User: The target is a DUF3887 domain-containing protein from Methanolinea sp. SDB.

Target sequence: MIAFADPVTDNLMQGFSENNYTLYSRDFSVQMREGLDESVFEENRAMILSKIGPYVSRGDPVVTESGEYLIVRYPGEFVQEKDVEIRVVFRKGDDSHQVYGLWFNSPKLRS

Starting antibody Fv, with heavy (HC) and light (LC) chains each numbered sequentially: VH: EVQLQESGPSLVKPSQTLSLTCSVTGDSITRNYWSWIRKFPGNKLEYMGYINYSGLADYHPSLKSRISITRDTSKNQYYLQLNSVTTEDTATYYCASDAGDVWGAGTTVTVSS VL: DIVLTQSPATLSVTPGDSVSLSCRASQSVQIFLHWYQQKSHESPRLLIKYASSLESGIPSRFSGSGSGTDFTLSINSVETEDFGMYFCQQDFMLLETFGGGTKLEIK

Backbone model:
Amino acid sequence: MIAFADPVTDNLMQGFSENNYTLYSRDFSVQMREGLDESVFEENRAMILSKIGPYVSRGDPVVTESGEYLIVRYPGEFVQEKDVEIRVVFRKGDDSHQVYGLWFNSPKLRS
Amino acid sequence: EVQLQESGPSLVKPSQTLSLTCSVTGDSITRNYWSWIRKFPGNKLEYMGYINYSGLADYHPSLKSRISITRDTSKNQYYLQLNSVTTEDTATYYCASDAGDVWGAGTTVTVSS
Amino acid sequence: DIVLTQSPATLSVTPGDSVSLSCRASQSVQIFLHWYQQKSHESPRLLIKYASSLESGIPSRFSGSGSGTDFTLSINSVETEDFGMYFCQQDFMLLETFGGGTKLEIK
């Protein structure tokens, strides 16, 4: 069980909702910050909002292990699409609970 | 153990429609994403598209105007339909599971007059 | 579209050599980069998931590294069974794409 994943995910989704990169990136690893800086965040957020609308809520996650990583997948609801996968990646044994990957997946986002 | 097997014609004429079937055993097609991938002569792989666990499909932009991926849950099969084929569609076609950890054996389709 | 560029196109080696294969993404794919092997007359086989996670049953001489845009597949002490094609694949935010492949062949 990954008790820390829910609050980390809720925090970053609050940052997404509020257009707040500081909050969104609070738990990012160094590599994650380099790849997903504020400019990239703003572009990604605008694209997501245009295709599926604002974030509403998430359900309980499914967790899989992959090598040194924990892949946490949440079912997410957005205003214009119910079946969005929120994927958050953590590293095993990392007590700082850094985020190594974050993305959203759905039919509308991929179209 | 999940297994996938492609079936369909090995020869299709230009301008016709290529239709392939993937038969899935060992898992329900309603529980996963299922893909079609092809390998061209010269060993280039192209991801064609997928059908998800709820029956929604999405396609590579270059194929979107002429591709369809569908399923029949009662037969545990999913299908590829590629319209208006040309010789450039000659390839080995694979069906594959979500993570790409299970692949069919592949079926070679030649598009030729 | 996210373009994956693999280099070199061909790598000629003697069994026992250690090698590295490169995959570069046109924009960040975070860790959503996967490696496949395809030997002659076989279907592709997944080797590495999420940049560095070795799949069950794959020999420990294979390893993966990288994140973001630059990724490496390493084979420590190539064995004769390792010759064939190697592909990287991303499944980040757009439809999945494959790299052009690297052919590993005997010198």

Advisor: All structures and binding outcomes here are computational estimates, and none has been measured.

User: What does LC Q30Y in CDR-L1 do?

Advisor: Predicted binding is reduced. LC Q30 rests against target M32, whereas the tyrosine variant has no reliable modelled placement. A rigid aromatic ring may fit poorly here. The starting design remains the running best.

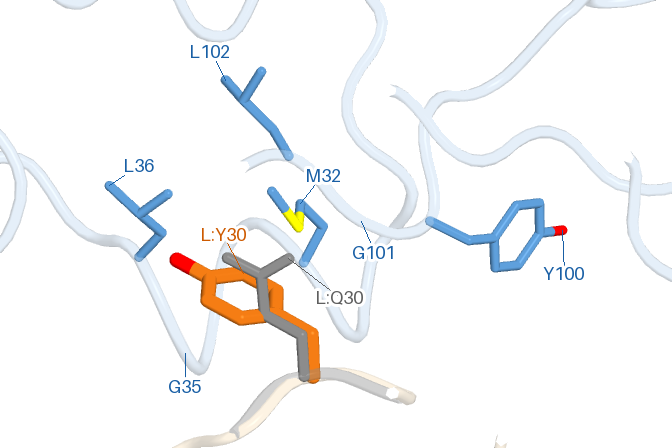
LC Q30Y overlaid on the earlier pose near target M32, G35 and L36, with the old side chain gray, the new one orange and target residues blue. In every panel, a dashed line is a polar contact in that particular model; some don't hold up in repeat predictions, and the text doesn't count them.

User: What about LC L94N in CDR-L3?

Advisor: It is expected to enhance affinity and becomes the running best. The leucine has no consistent target contact, while the asparagine grazes target N105 and R110. A small polar group plausibly suits these polar neighbors, though such faint contacts explain little.

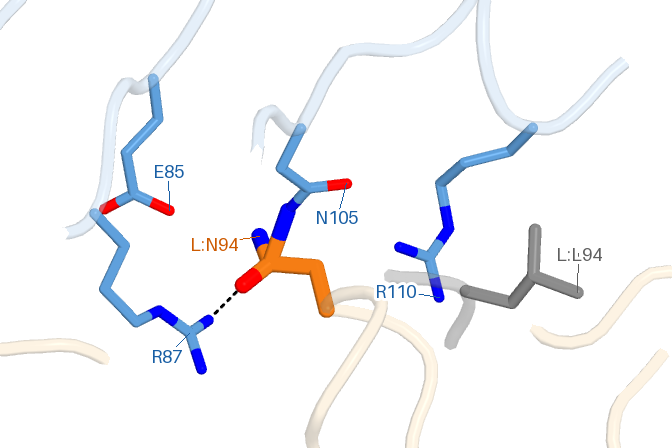
LC L94N near target E85, R87, N105 and R110, with the old binder overlaid on the new pose.

User: And LC I31L in CDR-L1?

Advisor: Predicted binding is essentially unchanged, so isoleucine stays. Both side chains lie against target Y100, but leucine exchanges target Y69 for Q31, apparently an even trade.

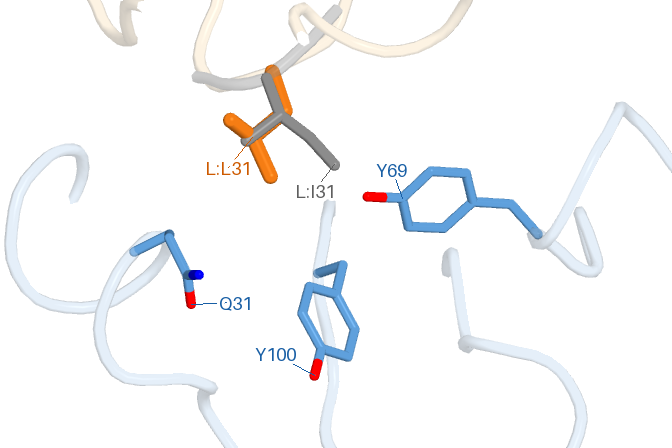
LC I31L with target Q31, Y69 and Y100.

User: What happens with HC Y33V in CDR-H1 plus LC Y50R in CDR-L2?

Advisor: Predicted binding is greatly reduced, and the pair is dropped. In the running best, HC Y33 leans on target R73 and E85 and hydrogen bonds to the latter, while LC Y50 covers target Y69 and I71. Without these rings, the complex cannot be modelled with confidence. Either loss could be responsible.

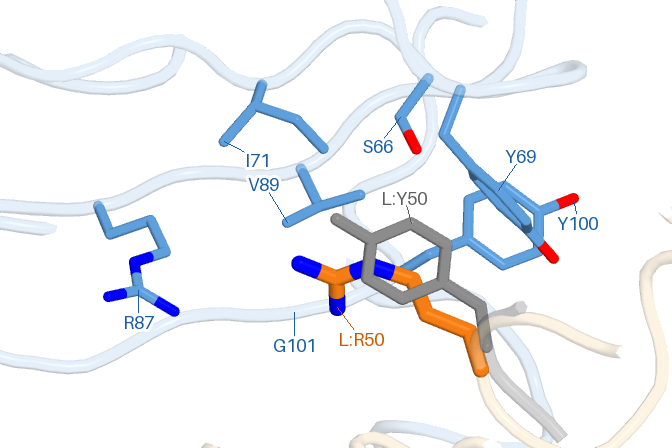
LC Y50R overlaid on the earlier pose near target Y69, I71, R87 and V89.

User: How does LC S52H in CDR-L2 fare?

Advisor: Expected affinity stays about the same. Serine makes no lasting contact, whereas histidine hydrogen bonds to target Y69, and LC Y50 picks up target V89. These additions bring no clear benefit, and the running best stands.

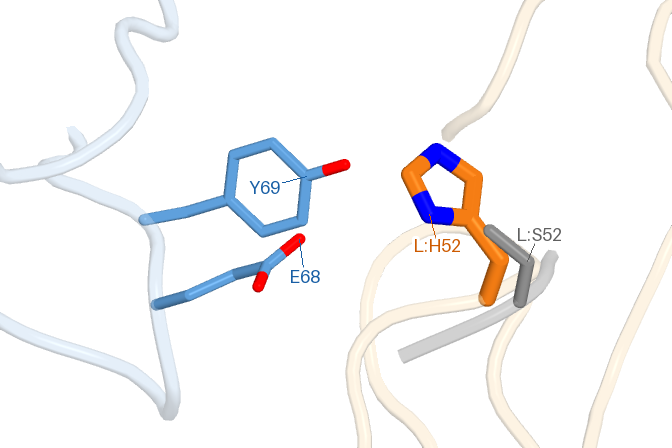
LC S52H with target E68 and Y69.

User: Suppose LC S52H is combined with LC F92A and M93Q in CDR-L3.

Advisor: Predicted binding is improved, and all three mutations carry forward. LC A92 and Q93 still touch target W103, as their predecessors do, but the backbone at LC 92 now hydrogen bonds to target R87 and W103. LC I2 and Q30 also reach that tryptophan, and LC N94 hydrogen bonds to target E85. LC H52 only brushes target E68 and Y69.

Removing the phenyl ring may let the loop settle closer. Since LC S52H alone is neutral, the CDR-L3 pair probably matters, but neither member is isolated.

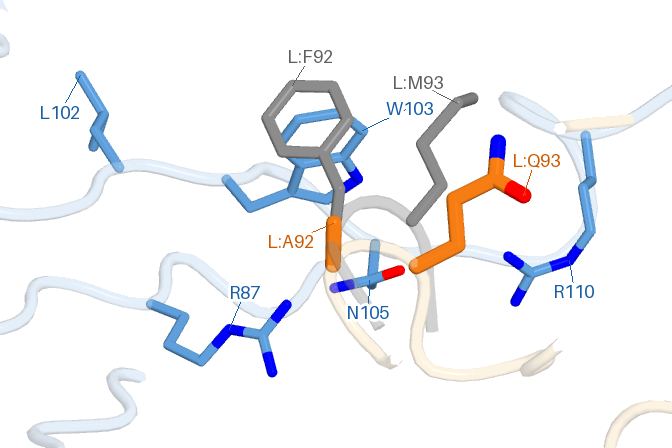
LC F92A and M93Q with target R87, L102, W103, N105 and R110.

User: What follows from LC D91E with A92V, in the same loop?

Advisor: The pair is expected to reduce affinity and is not kept. LC E91 retains the backbone hydrogen bond to target R87 and adds salt bridges to target R73 and R87. However, LC V92 touches target W103 without alanine's backbone bonds, and LC I2 and Q30 lose the tryptophan. Branched valine may disturb the close fit, though the longer acid could also contribute.

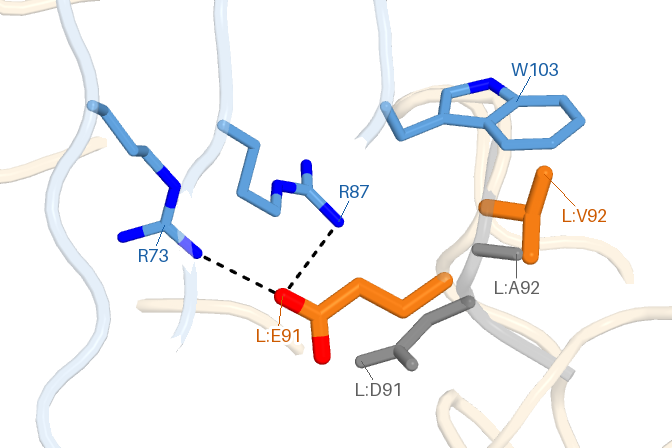
LC D91E and A92V with target R73, R87 and W103.

User: And LC L95P, further along CDR-L3?

Advisor: Predicted binding falls sharply, so leucine stays. It sits against target R110, while the proline variant yields no dependable pose. Proline restricts the backbone and lacks an amide hydrogen, which may distort the loop.

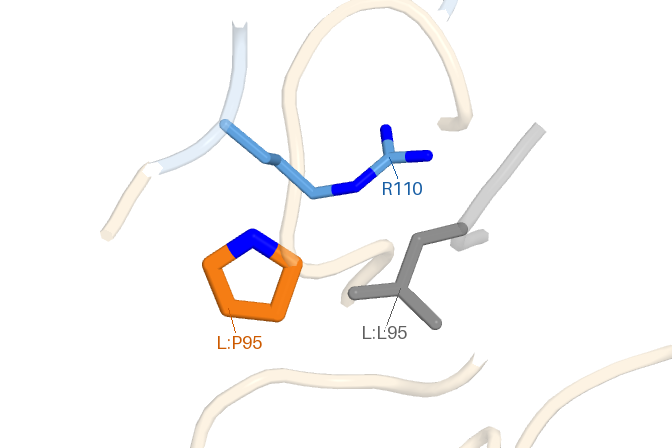
LC L95P overlaid on the earlier pose beside target R110.

User: What does LC Q93H do?

Advisor: It is expected to reduce affinity greatly and is set aside. Glutamine lies against target W103; with histidine, the binder's placement becomes uncertain. Methionine and glutamine both fit here, suggesting that a flexible chain suits the spot better than a ring.

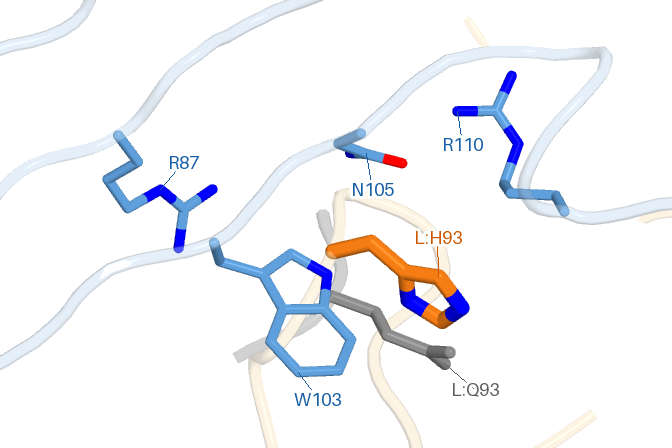
LC Q93H with target R87, W103, N105 and R110.

User: How about HC D98Y in CDR-H3?

Advisor: Predicted binding is much reduced, and aspartate is retained. It forms a salt bridge with target R73, which neutral, bulky tyrosine cannot replace. That may be why no convincing complex emerges.

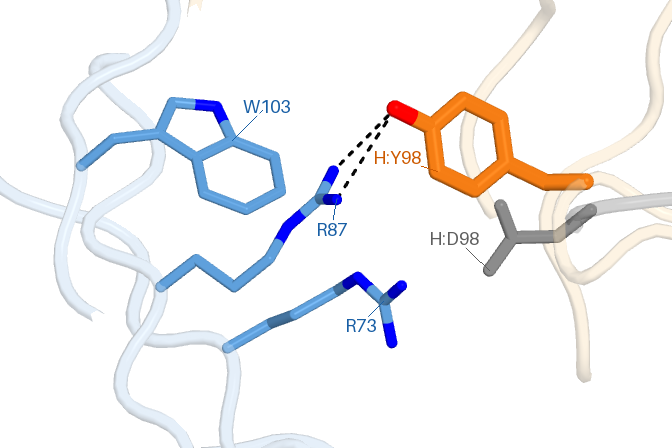
HC D98Y with target R73, R87 and W103.

User: What is the effect of HC Y50F in CDR-H2?

Advisor: Expected affinity drops steeply, so tyrosine stays. It only skims target R110 in the running best, yet removing its hydroxyl leaves no trustworthy pose. It does hydrogen bond to that arginine in the starting design, but its present contact does not explain so large a loss.

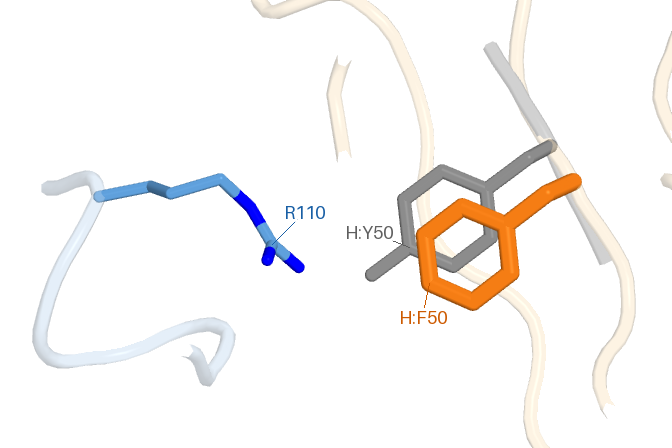
HC Y50F beside target R110.

User: What about LC I31L together with LC S56R in CDR-L2?

Advisor: Predicted binding is improved, making this the running best. LC R56 forms a salt bridge with target E68, where serine has no regular partner. LC 31 moves from target Y69 and Y100 to Q31 and M32.

Elsewhere, HC N32 and D101 gain hydrogen bonds to the backbone of target E65 and G67, respectively, and LC F32 reaches target L102. HC Y33 loses its hydrogen bond to target E85, HC L56 leaves target D83, and HC D58 loses its salt bridge with target R110. The new charge pair is a plausible contributor, given the earlier neutral result for LC I31L, but arginine is not tested alone.

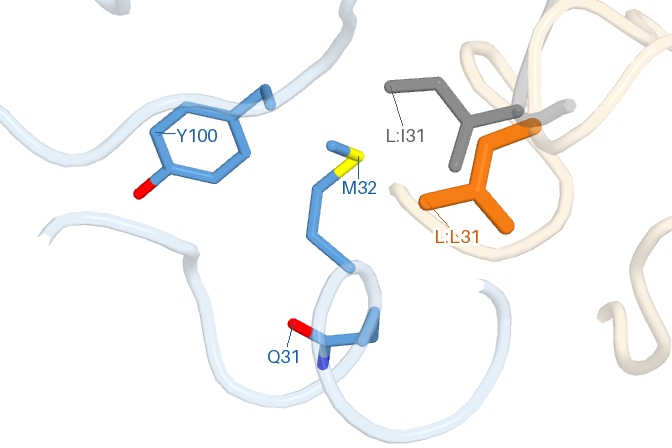
LC I31L near target Q31, M32 and Y100, with the old binder overlaid on the new pose.

User: And LC F32L in CDR-L1?

Advisor: This variant is expected to reduce affinity, so phenylalanine remains. Its ring spans target R87, V89, G101, L102 and W103, of which leucine keeps only W103. LC Q30 gains target L36, but that seemingly cannot replace broad, flat coverage of the strands.

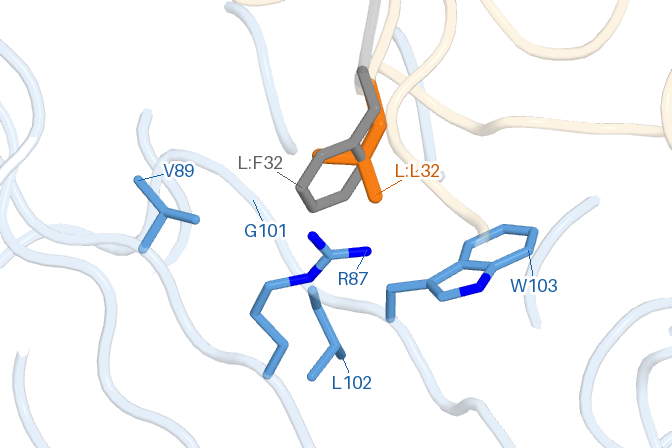
LC F32L with target R87, V89, G101, L102 and W103.

User: What happens with LC S53R in CDR-L2?

Advisor: Predicted binding is strongly reduced, and the running best holds. Serine hydrogen bonds to target Y69, while the arginine variant cannot be placed reliably. A long, charged side chain may crowd the site or be repelled by nearby target R91.

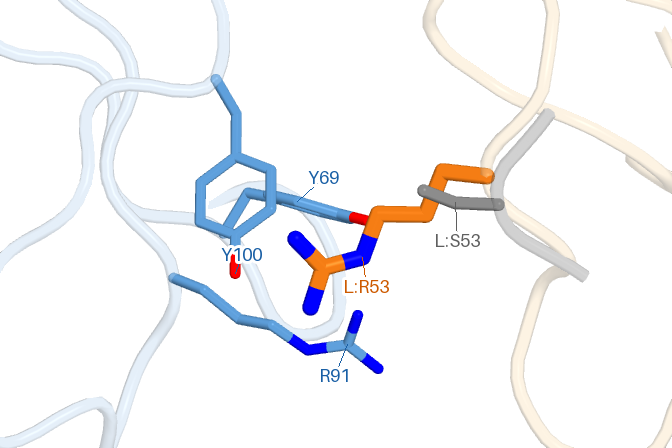
LC S53R overlaid on the earlier pose near target Y69, R91 and Y100.

User: How does LC Q30Y behave on the current running best?

Advisor: It brings a large drop in predicted binding and is discarded. LC Q30 now hydrogen bonds to the backbone of target L102 and touches target W103. Tyrosine again leaves the pose unresolved, consistent with a poor fit for the ring.

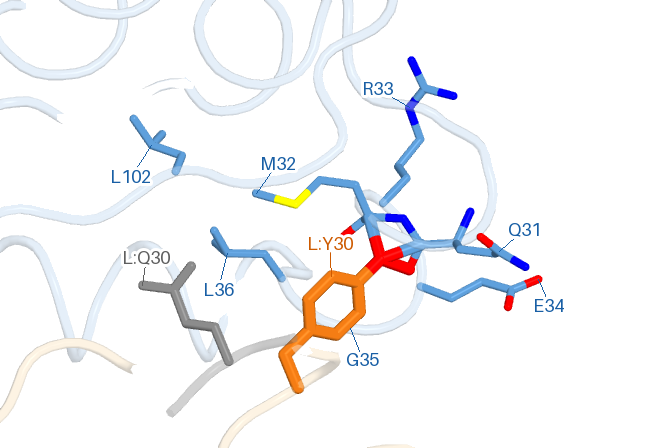
LC Q30Y near target M32, G35, L36 and L102.

User: And LC Q30F with LC A92L?

Advisor: Expected affinity is far lower, so neither is kept. LC F30 contacts target L36, V40 and W103 but gives up the bond to target L102. LC L92 still touches target W103 and keeps its backbone bond to target R87, yet loses the one to the tryptophan. HC Y33 and D58 regain their links to target E85 and R110. Added bulk at either mutated site may strain the fit despite the extra contacts.

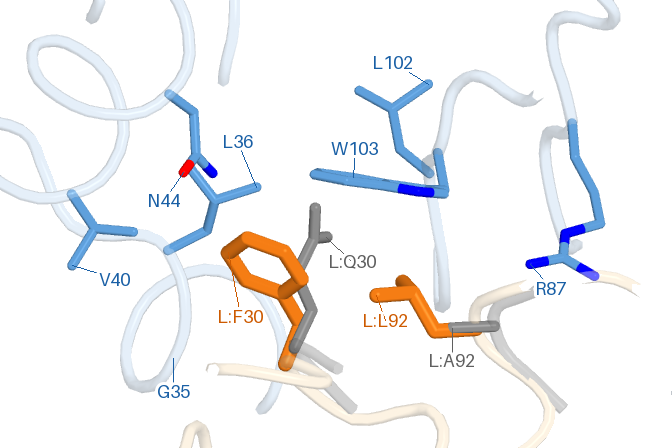
LC Q30F and A92L near target L36, V40, R87, L102 and W103.

User: What does LC Q30L do?

Advisor: Predicted binding is greatly improved, and this becomes the running best. Leucine keeps the contact with target W103 while giving up glutamine's hydrogen bond to the target L102 backbone. The contacts alone do not explain the gain. A moderately sized nonpolar side chain may suit this hydrophobic area, being cheaper to bury than an amide and easier to fit than a ring.

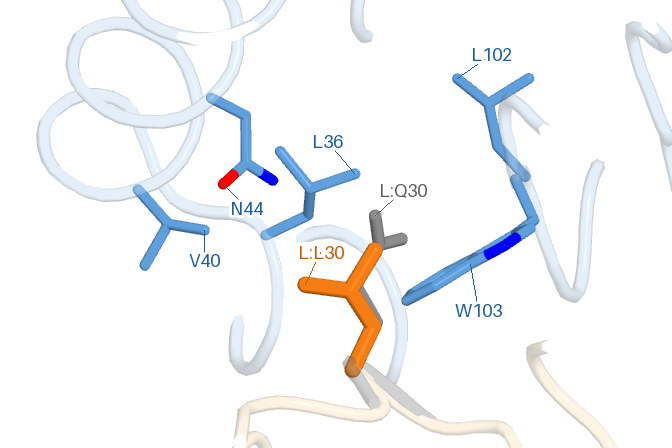
LC Q30L with target L36, V40, N44, L102 and W103.

User: How about HC R31E in CDR-H1?

Advisor: Predicted binding is effectively unchanged, and arginine stays. Either residue only grazes target V63 and T64, so charge appears to matter little at this edge.

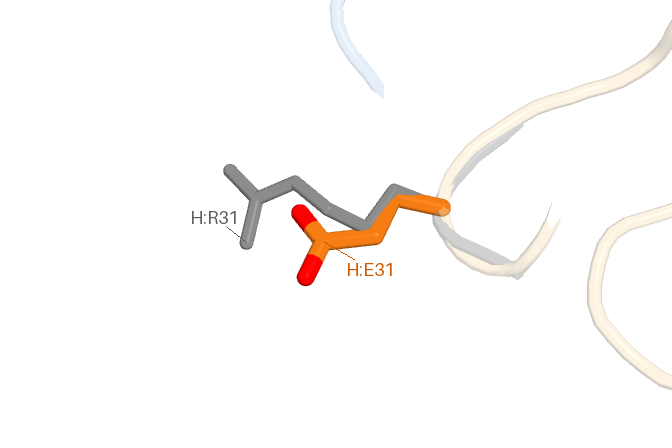
HC R31E, with no target residue close enough to be drawn.

User: Which design is best overall, and what does this target want?

Advisor: The best carries LC Q30L, I31L, S52H, S56R, F92A, M93Q and L94N, with HC unchanged. Its modelled interface is confident, and its predicted binding is far better than the starting design's.

Final sequence: VH: EVQLQESGPSLVKPSQTLSLTCSVTGDSITRNYWSWIRKFPGNKLEYMGYINYSGLADYHPSLKSRISITRDTSKNQYYLQLNSVTTEDTATYYCASDAGDVWGAGTTVTVSS VL: DIVLTQSPATLSVTPGDSVSLSCRASQSVLLFLHWYQQKSHESPRLLIKYAHSLERGIPSRFSGSGSGTDFTLSINSVETEDFGMYFCQQDAQNLETFGGGTKLEIK

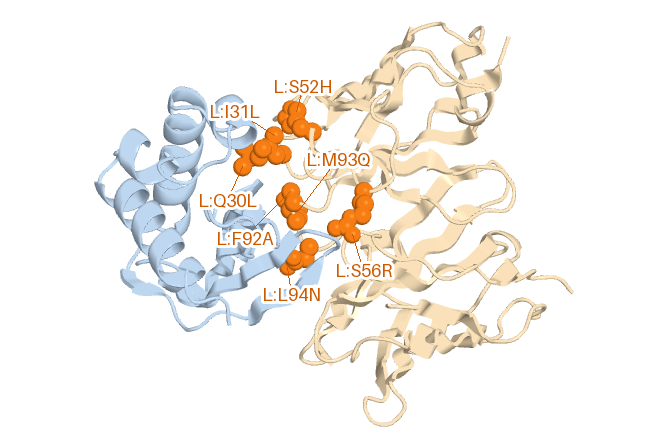
The final complex, with the target pale blue, the binder pale orange and side chains that differ from the start as orange spheres.

The predictions favor a close fit around target W103: leucine at LC 30, a broad aromatic ring at LC 32, and small alanine at LC 92, whose backbone hydrogen bonds to target R87 and W103. Flexible LC Q93 finishes against target R110, and small, polar asparagine is preferred to leucine at LC 94.

Around target T64 to Y69, they favor polar partners: HC N32 and D101 and LC K49 for hydrogen bonds, small LC S53 for target Y69, and positive LC R56 for target E68. Tyrosines supply further packing, with HC Y33 on target R73, HC Y53 on target V62 and T64, and LC Y50 on target Y69 and V89. HC D98 and Y50 are also worth retaining, although neither is a prominent contact in the final model.

The predictions disfavor rings at LC 30 and 93, proline at LC 95, arginine at LC 53 and probably extra bulk at LC 92. An added salt bridge or hydrogen bond is not favored when it costs the fit around target W103.